# Antibody Fv mutations at a strand-and-loop surface of Gar1

The site on Gar1, an H/ACA RNA-protein complex protein from a Methanomicrobia archaeon, posed a mixed chemical problem. Hydrophobic side chains lay among charges and exposed backbone, so an antibody had to cover greasy surface without stranding polar groups away from water. All structures and binding outcomes here were computed, and none was measured.

Target: MATKGKRLGTVLHVLNDQVIVRSGKLNIKRVLNATVVTAEKQQIGTVYDVFGPVGHPYVSIKVFASVKREELPQMTVFLR

Starting Fv: VH: QVHLQQSGAELMKPGASVKISCKATGYIFLEYSIEWVKQRPGHGLEWLGEIVPVYGETHYNEKFKGKATFTTDTSSNTAYMQLSSLTSEDSAVYYCSRSSQARGMDYWGQGTSVTVSS VL: DIVMTQATPSIPVTPGESVSISCRSNKSLSDSNAPEYRYWFLQRPGQSPRLLIFRGSNRASGVPDRFSGSGSGTAFTLRISRVEAADVGIYFCLQRSDYPSTFGAGTKLELK

Modelled complex:
């Protein structure tokens, strides 16, 4: 879907300065470098890469330094 | 510097099993998939499947399901592929490759030759 | 399975020529909900495959701009302008849209 505010998925893991989100099928061209937000519209980072299977990929998000990334697991996040 | 180092050549008898390793360095192992590819003369390149190391999730080419088994050891950043019940059709060079959707299969191991005696 | 066909098994070239290598899928890879999952690799003699083009037209790191990928639907092309001796080897196309990912049989580029 090309519209902003689309659900990206649930944060599963923290890896260094990144978090991993399991997602559904994505348009890679549109999601790379996109800003990721919480349900409350707090900006948390940008999409760094996508890996794993096309139908349910994993998305790595480079988290902004101001964000407490250890609080993100289990949260649902969205593309702005 | 990204590098994938595979284990050495194997000379095997029919019916045996072999386990090939692929040690990754120079990147965050848990952020990428590892894909496995078979190459035989006359059959080109065949995709065997992938493993997602962060969760151990595997997806096999149905043609090789039961033949190949993928595992990882995330503490040593190493992927493994086991081939069971070897036949002469399993004689090939096997590659591991790192992959993502943004960058494709951008780094490959040097290959591991498996030769199954007739 | 999606079948990737490289109809031309070998192309003889003279350095400095431009060449095109074709690949065709038996199913369209450019539907409205999927990114383009078309890839090109070069395998030089005695070496592992090397990624040249990913997601249709993007050049991998270190790949010169004389390599370009294009195509839509079922027909895909790798163009190499001003071929050099180092470009000899076998070129494979790959789709990663559907499981299993599948390669073409390869097109060998060789010097006349």
């Amino acid at each position: 879907m090309a519209t902003k505010g689309k659900r990206l998925g649930t944060v599963l893991h923290v890896l260094n300065d990144q978090v991993i989100v399991r997602s559904g099928k994505l348009n890679i061209k549109r999601v790379l470098n996109a800003t990721v937000v919480t349900a409350e519209k707090q900006q948390i980072g940008t999409v760094y890469d996508v890996f794993g299977p096309v139908g349910h990929p994993y998305v790595s998000i480079k988290v902004f330094a101001s964000v407490k990334r250890e609080e993100l697991p289990q949260m649902t996040v969205f593309l702005r | 510097q990204v590098h994938l180092q595979q284990s050495g050549a194997e000379l095997m008898k029919p019916g045996a099993s072999v386990k090939i390793s692929c040690k990754a360095t120079g990147y965050i192992f848990l952020e990428y998939s590892i894909e496995w590819v078979k190459q035989r003369p006359g059959h080109g390149l065949e995709w065997l499947g992938e493993i997602v190391p962060v969760y151990g999730e595997t997806h096999y080419n149905e043609k090789f399901k039961g033949k190949a088994t993928f595992t990882t050891d995330t503490s040593s950043n190493t992927a493994y592929m086991q081939l069971s019940s070897l036949t002469s059709e399993d004689s090939a060079v096997y590659y591991c490759s790192r992959s993502s959707q943004a960058r494709g299969m951008d780094y490959w191991g040097q290959g591991t030759s498996v030769t199954v005696s007739s | 399975d999606i079948v990737m066909t490289q109809a031309t098994p070998s192309i003889p070239v003279t350095p400095g020529e431009s060449v095109s290598i074709s690949c065709r899928s038996n199913k369209s890879l450019s539907d409205s909900n999927a990114p383009e999952y078309r890839y090109w690799f070069l395998q030089r003699p005695g070496q592992s495959p090397r990624l040249l083009i990913f997601r249709g037209s993007n050049r991998a790191s270190g790949v010169p701009d004389r390599f370009s990928g294009s195509g839509s639907g079922t027909a895909f092309t790798l163009r190499i302008s001003r071929v050099e001796a180092a470009d000899v080897g076998i070129y494979f196309c790959l789709q990663r849209s559907d499981y299993p990912s599948t390669f073409g049989a390869g097109t060998k580029l060789e010097l006349k």

Numbering is sequential along each chain and follows no antibody scheme. HC and LC mark the antibody's heavy and light chains. Each design was built on the baseline, the best design up to that point.

## CDR-H1 and CDR-H2 around target F51 and Y58

Design 1 combined HC E57M with LC Y99M, and predicted affinity was far lower. HC E57 had hydrogen-bonded to target H56 and Y58, while LC Y99 had only grazed target P53 and V54. Methionine is a poor substitute for a hydrogen-bonding carboxylate, which may explain the drop, but the mutant could not be placed reliably on the target.

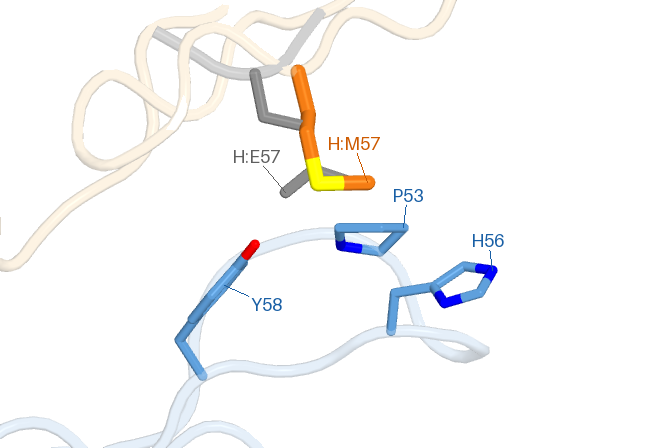
HC E57M near target P53, H56 and Y58, with the old side chain gray, the new one orange and target residues blue. Throughout, dashed lines are the polar contacts of just the one model drawn; the text follows the consensus of the predictions, so the two can differ.

With HC Y32F/S33F, design 2, the modelled interaction got weaker. HC S33 had hydrogen-bonded to the backbone of target G52, and its replacement lay against target F51 instead. HC position 32 stayed peripheral. The added packing, and a new salt bridge from HC E57 to target R22, apparently did not repay the lost bond. HC E31 also came near the like-charged target D17.

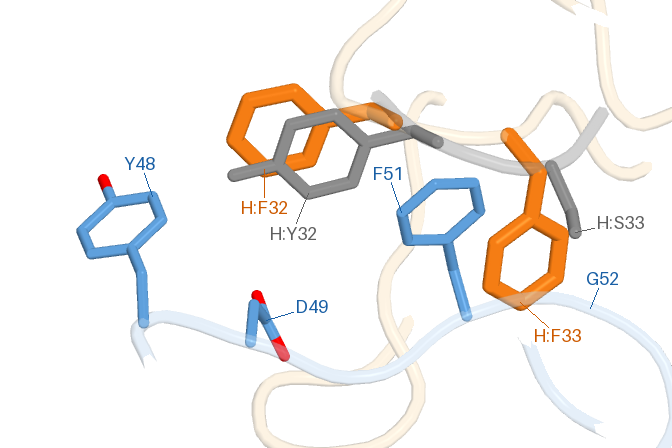
HC Y32F/S33F with target Y48, D49, F51 and G52.

Design 3 carried HC V52I and LC Y99K, and computed binding went down. Isoleucine kept valine's packing against target F51 and Y58 and also reached G52, while lysine lost tyrosine's faint contact with the target loop. These small changes did not clearly explain the decline.

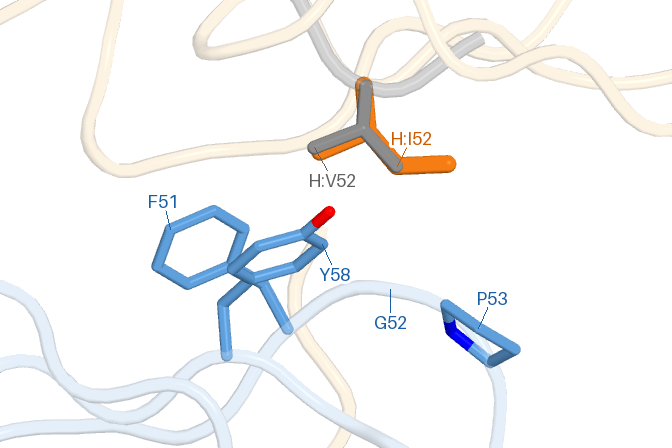
HC V52I among target F51, G52, P53 and Y58.

## CDR-L1 and CDR-H2

Design 4 paired HC E50N with LC P35Y; predicted affinity was higher, and both mutations entered the baseline. HC E50 had brushed target G52 and P53, and LC P35 had rested on target N27 and I28. Neither replacement held a consistent contact, and HC Q101 lost its hydrogen bond to the target G52 backbone. The contacts left this gain unexplained.

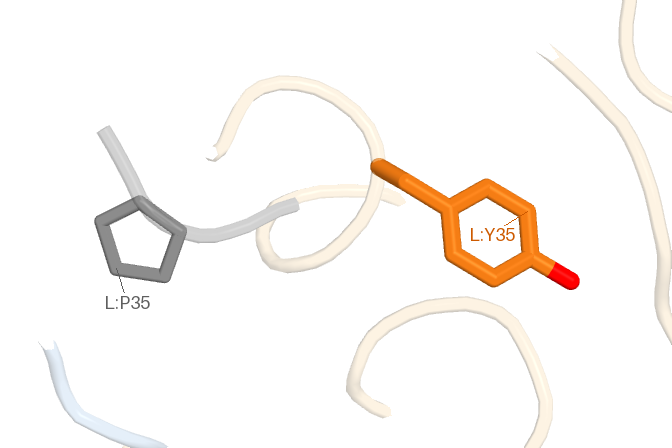
LC P35Y, with the old binder laid onto the new pose and no target residue near enough to draw.

In design 5, HC Y55W/R103I, the modelled interaction got much weaker. Tryptophan still packed against target L12 and Y58 but gave up tyrosine's packing and hydrogen bond with target H13. In CDR-H3, isoleucine removed the salt bridge to target D49 and supplied no lasting contact. Depriving that acid of its countercharge was a plausible cause, although neither mutation was tested alone.

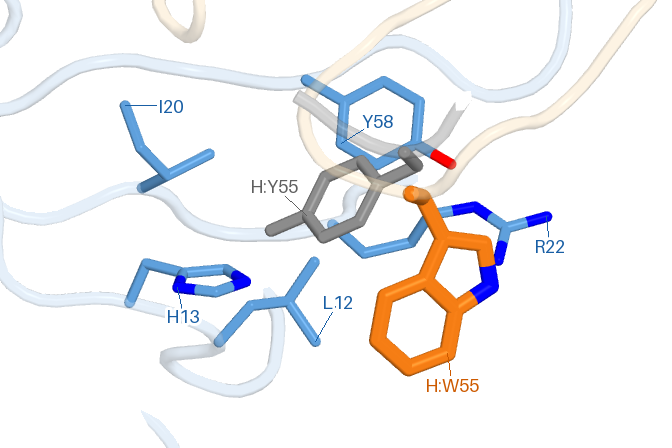
HC Y55W beside target L12, H13, I20, R22 and Y58.

HC V52A with LC Y99D, design 6, left computed binding about level, so the baseline stood. Alanine still reached target Y58 but no longer F51, and aspartate lost tyrosine's slight touch on target P53. Packing elsewhere on target P53 and V54 also disappeared. New contacts may have compensated, including a salt bridge between HC E57 and target R22.

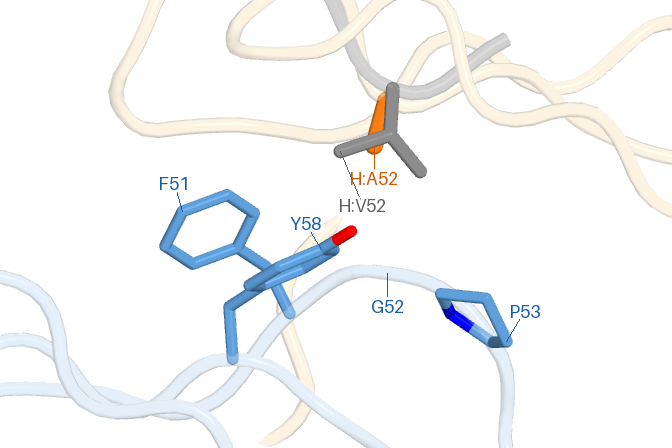
HC V52A with target F51, G52, P53 and Y58.

Design 7, HC Y32F/V52A, was expected to hurt binding. Alanine again lost target F51, and phenylalanine retained only a glancing contact with F51, where tyrosine had also skimmed target Y48 and D49. Both designs containing HC Y32F fell behind, hinting that the hydroxyl mattered, though each carried another mutation.

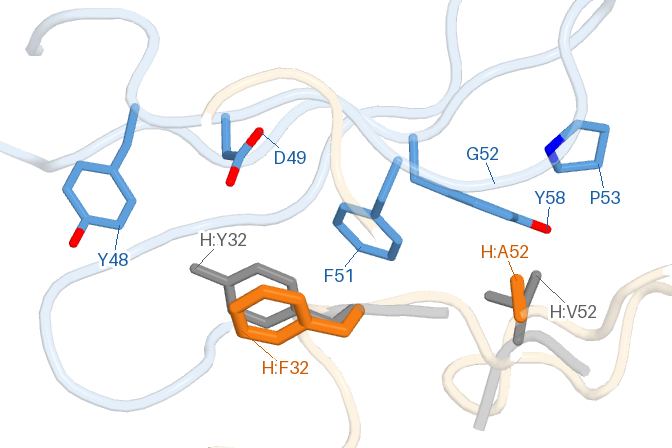
HC Y32F/V52A near target Y48, D49, F51 and Y58.

## The heavy-chain loops along the target strands

Design 8 introduced HC S100G/A102I, and computed binding went down sharply. The serine and the alanine's backbone had both hydrogen-bonded to target D49, and the alanine had packed against target L32. No dependable bound structure emerged for the mutant. Glycine may have loosened CDR-H3, or isoleucine may have been too bulky so close to the strand.

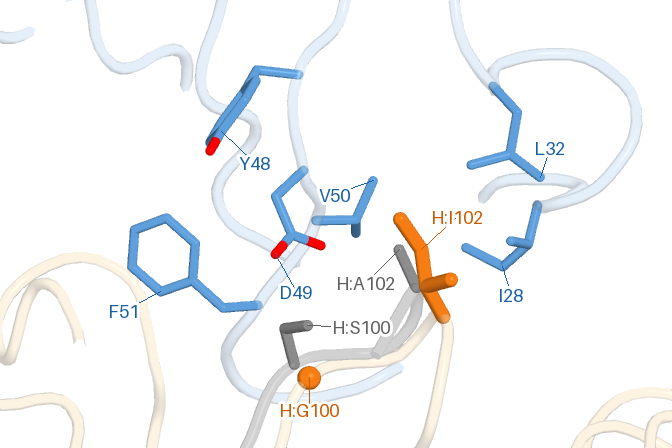
HC S100G/A102I with target I28, L32, Y48, D49, V50 and F51.

With HC N50E/Y55T, design 9, the modelled interaction got stronger, and this became the baseline. The restored glutamate packed against target G52, where asparagine had made no stable contact. Threonine kept target Y58 but released L12 and H13, and neighbouring HC V54 picked up the H13 contact. A large aromatic residue thus seemed dispensable at HC position 55, although either mutation could have supplied the gain.

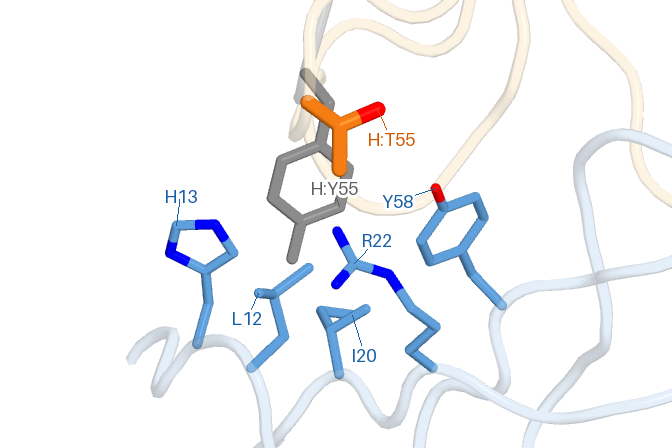
HC Y55T beside target L12, H13, I20, R22 and Y58.

Design 10 joined HC S100T to LC E36T, and predicted affinity was lower. HC T100 preserved the hydrogen bond to target D49 and added packing against D49 and F51. LC T36 lost both the packing and the salt bridge that glutamate had made with target K29. The broken charge pair looked the likelier cause, though crowding in CDR-H3 remained possible.

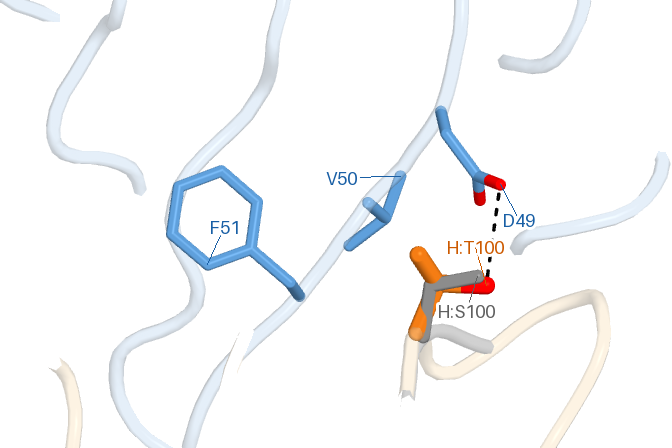
HC S100T next to target D49, V50 and F51.

For design 11, HC S33T/T55D, computed binding went down. HC T33 maintained the hydrogen bond to the target G52 backbone, and HC D55 added one to target Y58 while still packing there. However, HC V54 shifted from target F51 to Y58. That shift, or the cost of partly burying a carboxylate, may have outweighed the extra bond.

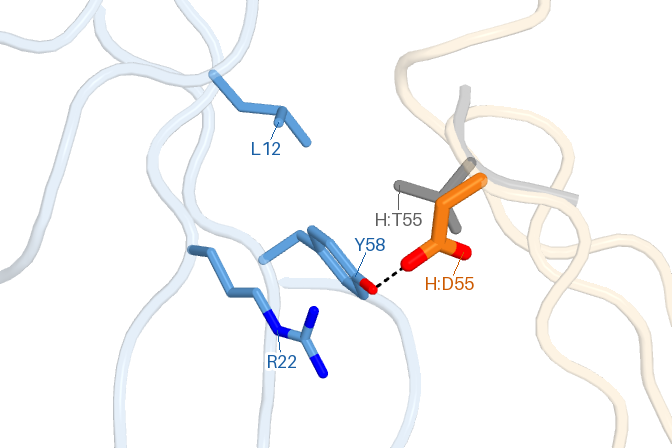
HC T55D with target L12, R22 and Y58.

## CDR-H1 and the surrounding loops

Design 12, HC E31S with LC R96K, was expected to help binding and became the baseline. Serine traded glutamate's hydrogen bond to target Q18 for light contacts around target L15, Q18 and I20. Lysine, like arginine, merely grazed target V54. Elsewhere, HC I28 gained packing against target Q18, while HC Q101 and R103 gained hydrogen bonds to the backbones of target G52 and Y48, respectively. The benefit may therefore have been indirect.

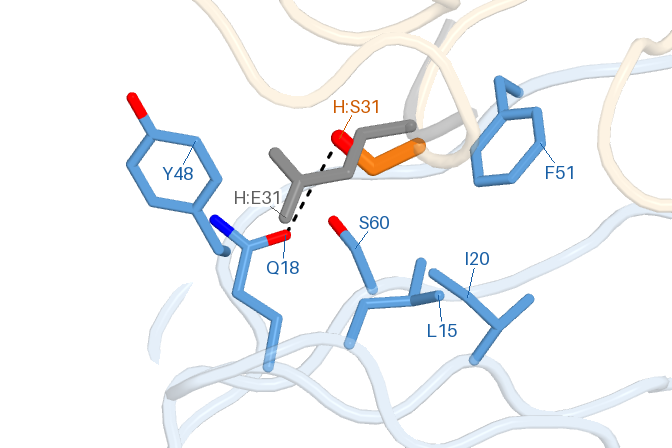
HC E31S among target L15, Q18, I20, F51 and S60.

Design 13 combined HC I28T with LC Y37E, and predicted affinity was essentially unchanged. Threonine only skimmed target L15 and Q18, where isoleucine had packed, and glutamate lost tyrosine's contact with target V54. The contacts did not show why these losses cost so little. Neither mutation was kept.

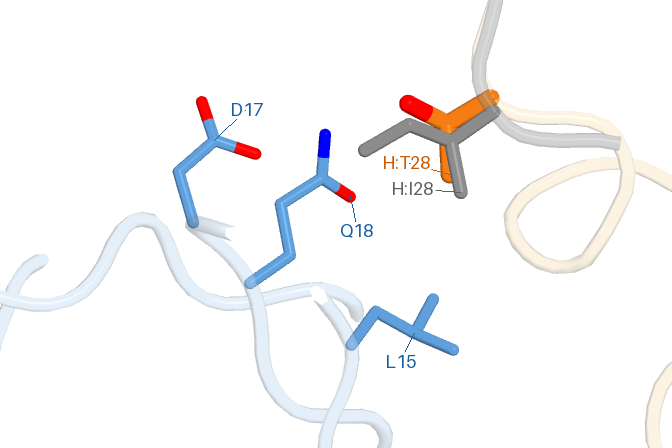
HC I28T near target L15, D17 and Q18.

HC I28T/Q101R, design 14, left the modelled interaction about as strong as the baseline's and was not adopted. Here threonine packed against target L15 and hydrogen-bonded to Q18. Arginine retained glutamine's packing on target I28 and V50 and its backbone-to-backbone bond with V50, while exchanging the bond to target G52 for contact with target V54. A main-chain bond can survive a side-chain swap, which may account for the tolerance.

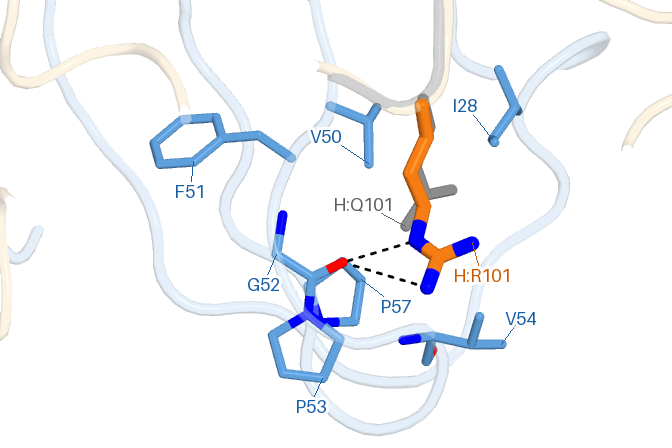
HC Q101R with target I28, V50, G52 and V54.

In design 15, HC S33N/S99R, computed binding held roughly steady, and the baseline was retained. Asparagine kept serine's hydrogen bond to the target G52 backbone and also packed there. Arginine stayed marginal near target F51, as serine had been. Nearby gains in packing may have offset losses at HC H59, HC Q101 and LC Y37.

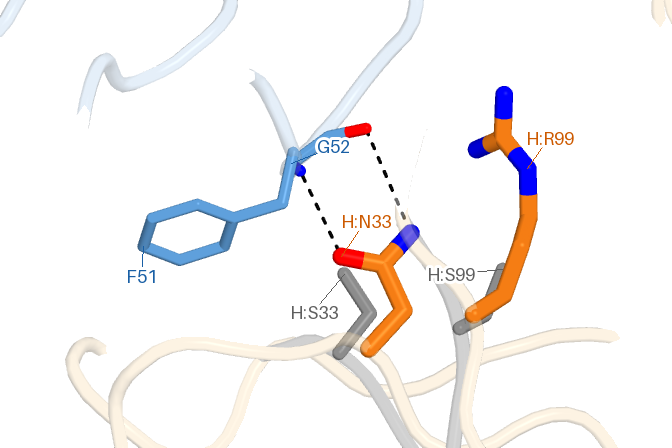
HC S33N/S99R beside target F51 and G52.

## The whole interface

Design 12 was the best overall, with far higher predicted affinity than the starting Fv and a confidently modelled interface. It carried HC E31S/Y55T and LC P35Y/R96K, with HC position 50 back at glutamate.

Final Fv: VH: QVHLQQSGAELMKPGASVKISCKATGYIFLSYSIEWVKQRPGHGLEWLGEIVPVTGETHYNEKFKGKATFTTDTSSNTAYMQLSSLTSEDSAVYYCSRSSQARGMDYWGQGTSVTVSS VL: DIVMTQATPSIPVTPGESVSISCRSNKSLSDSNAYEYRYWFLQRPGQSPRLLIFRGSNRASGVPDRFSGSGSGTAFTLRISRVEAADVGIYFCLQKSDYPSTFGAGTKLELK

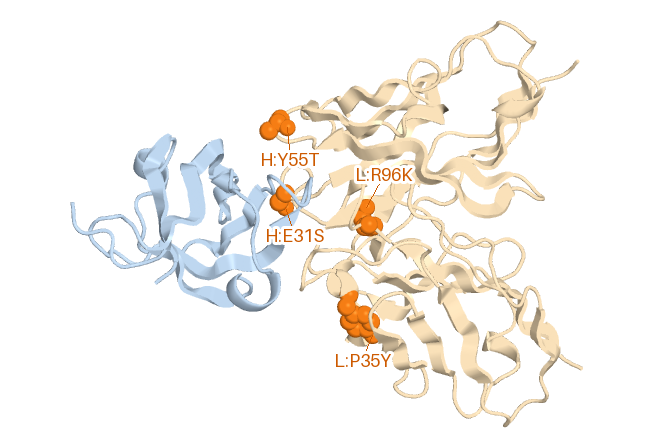
The final complex, with Gar1 pale blue, the Fv pale orange and side chains that differ from the start as orange spheres.

Because mutations always came in pairs, single-position preferences remained inferences. The predictions favored a CDR-H3 that surrounded target D49 with a small hydrogen-bonding residue at HC 100, a compact one at HC 102 and a positive charge at HC 103, while the HC 101 backbone paired with target V50. They also favored glutamates at HC 57, facing target H56 and Y58, and at LC 36, facing target K29. Serine or asparagine at HC 33 suited the target G52 backbone.

Modest side chains covered the hydrophobic surface: HC V52, V54 and T55 around target F51 and Y58, and HC I28 and L30 on target L15. The predictions argued against replacing the polar anchors with hydrophobic residues, or adding bulk at HC 52, 55 or 102. Extra contacts alone were a poor guide to higher predicted affinity.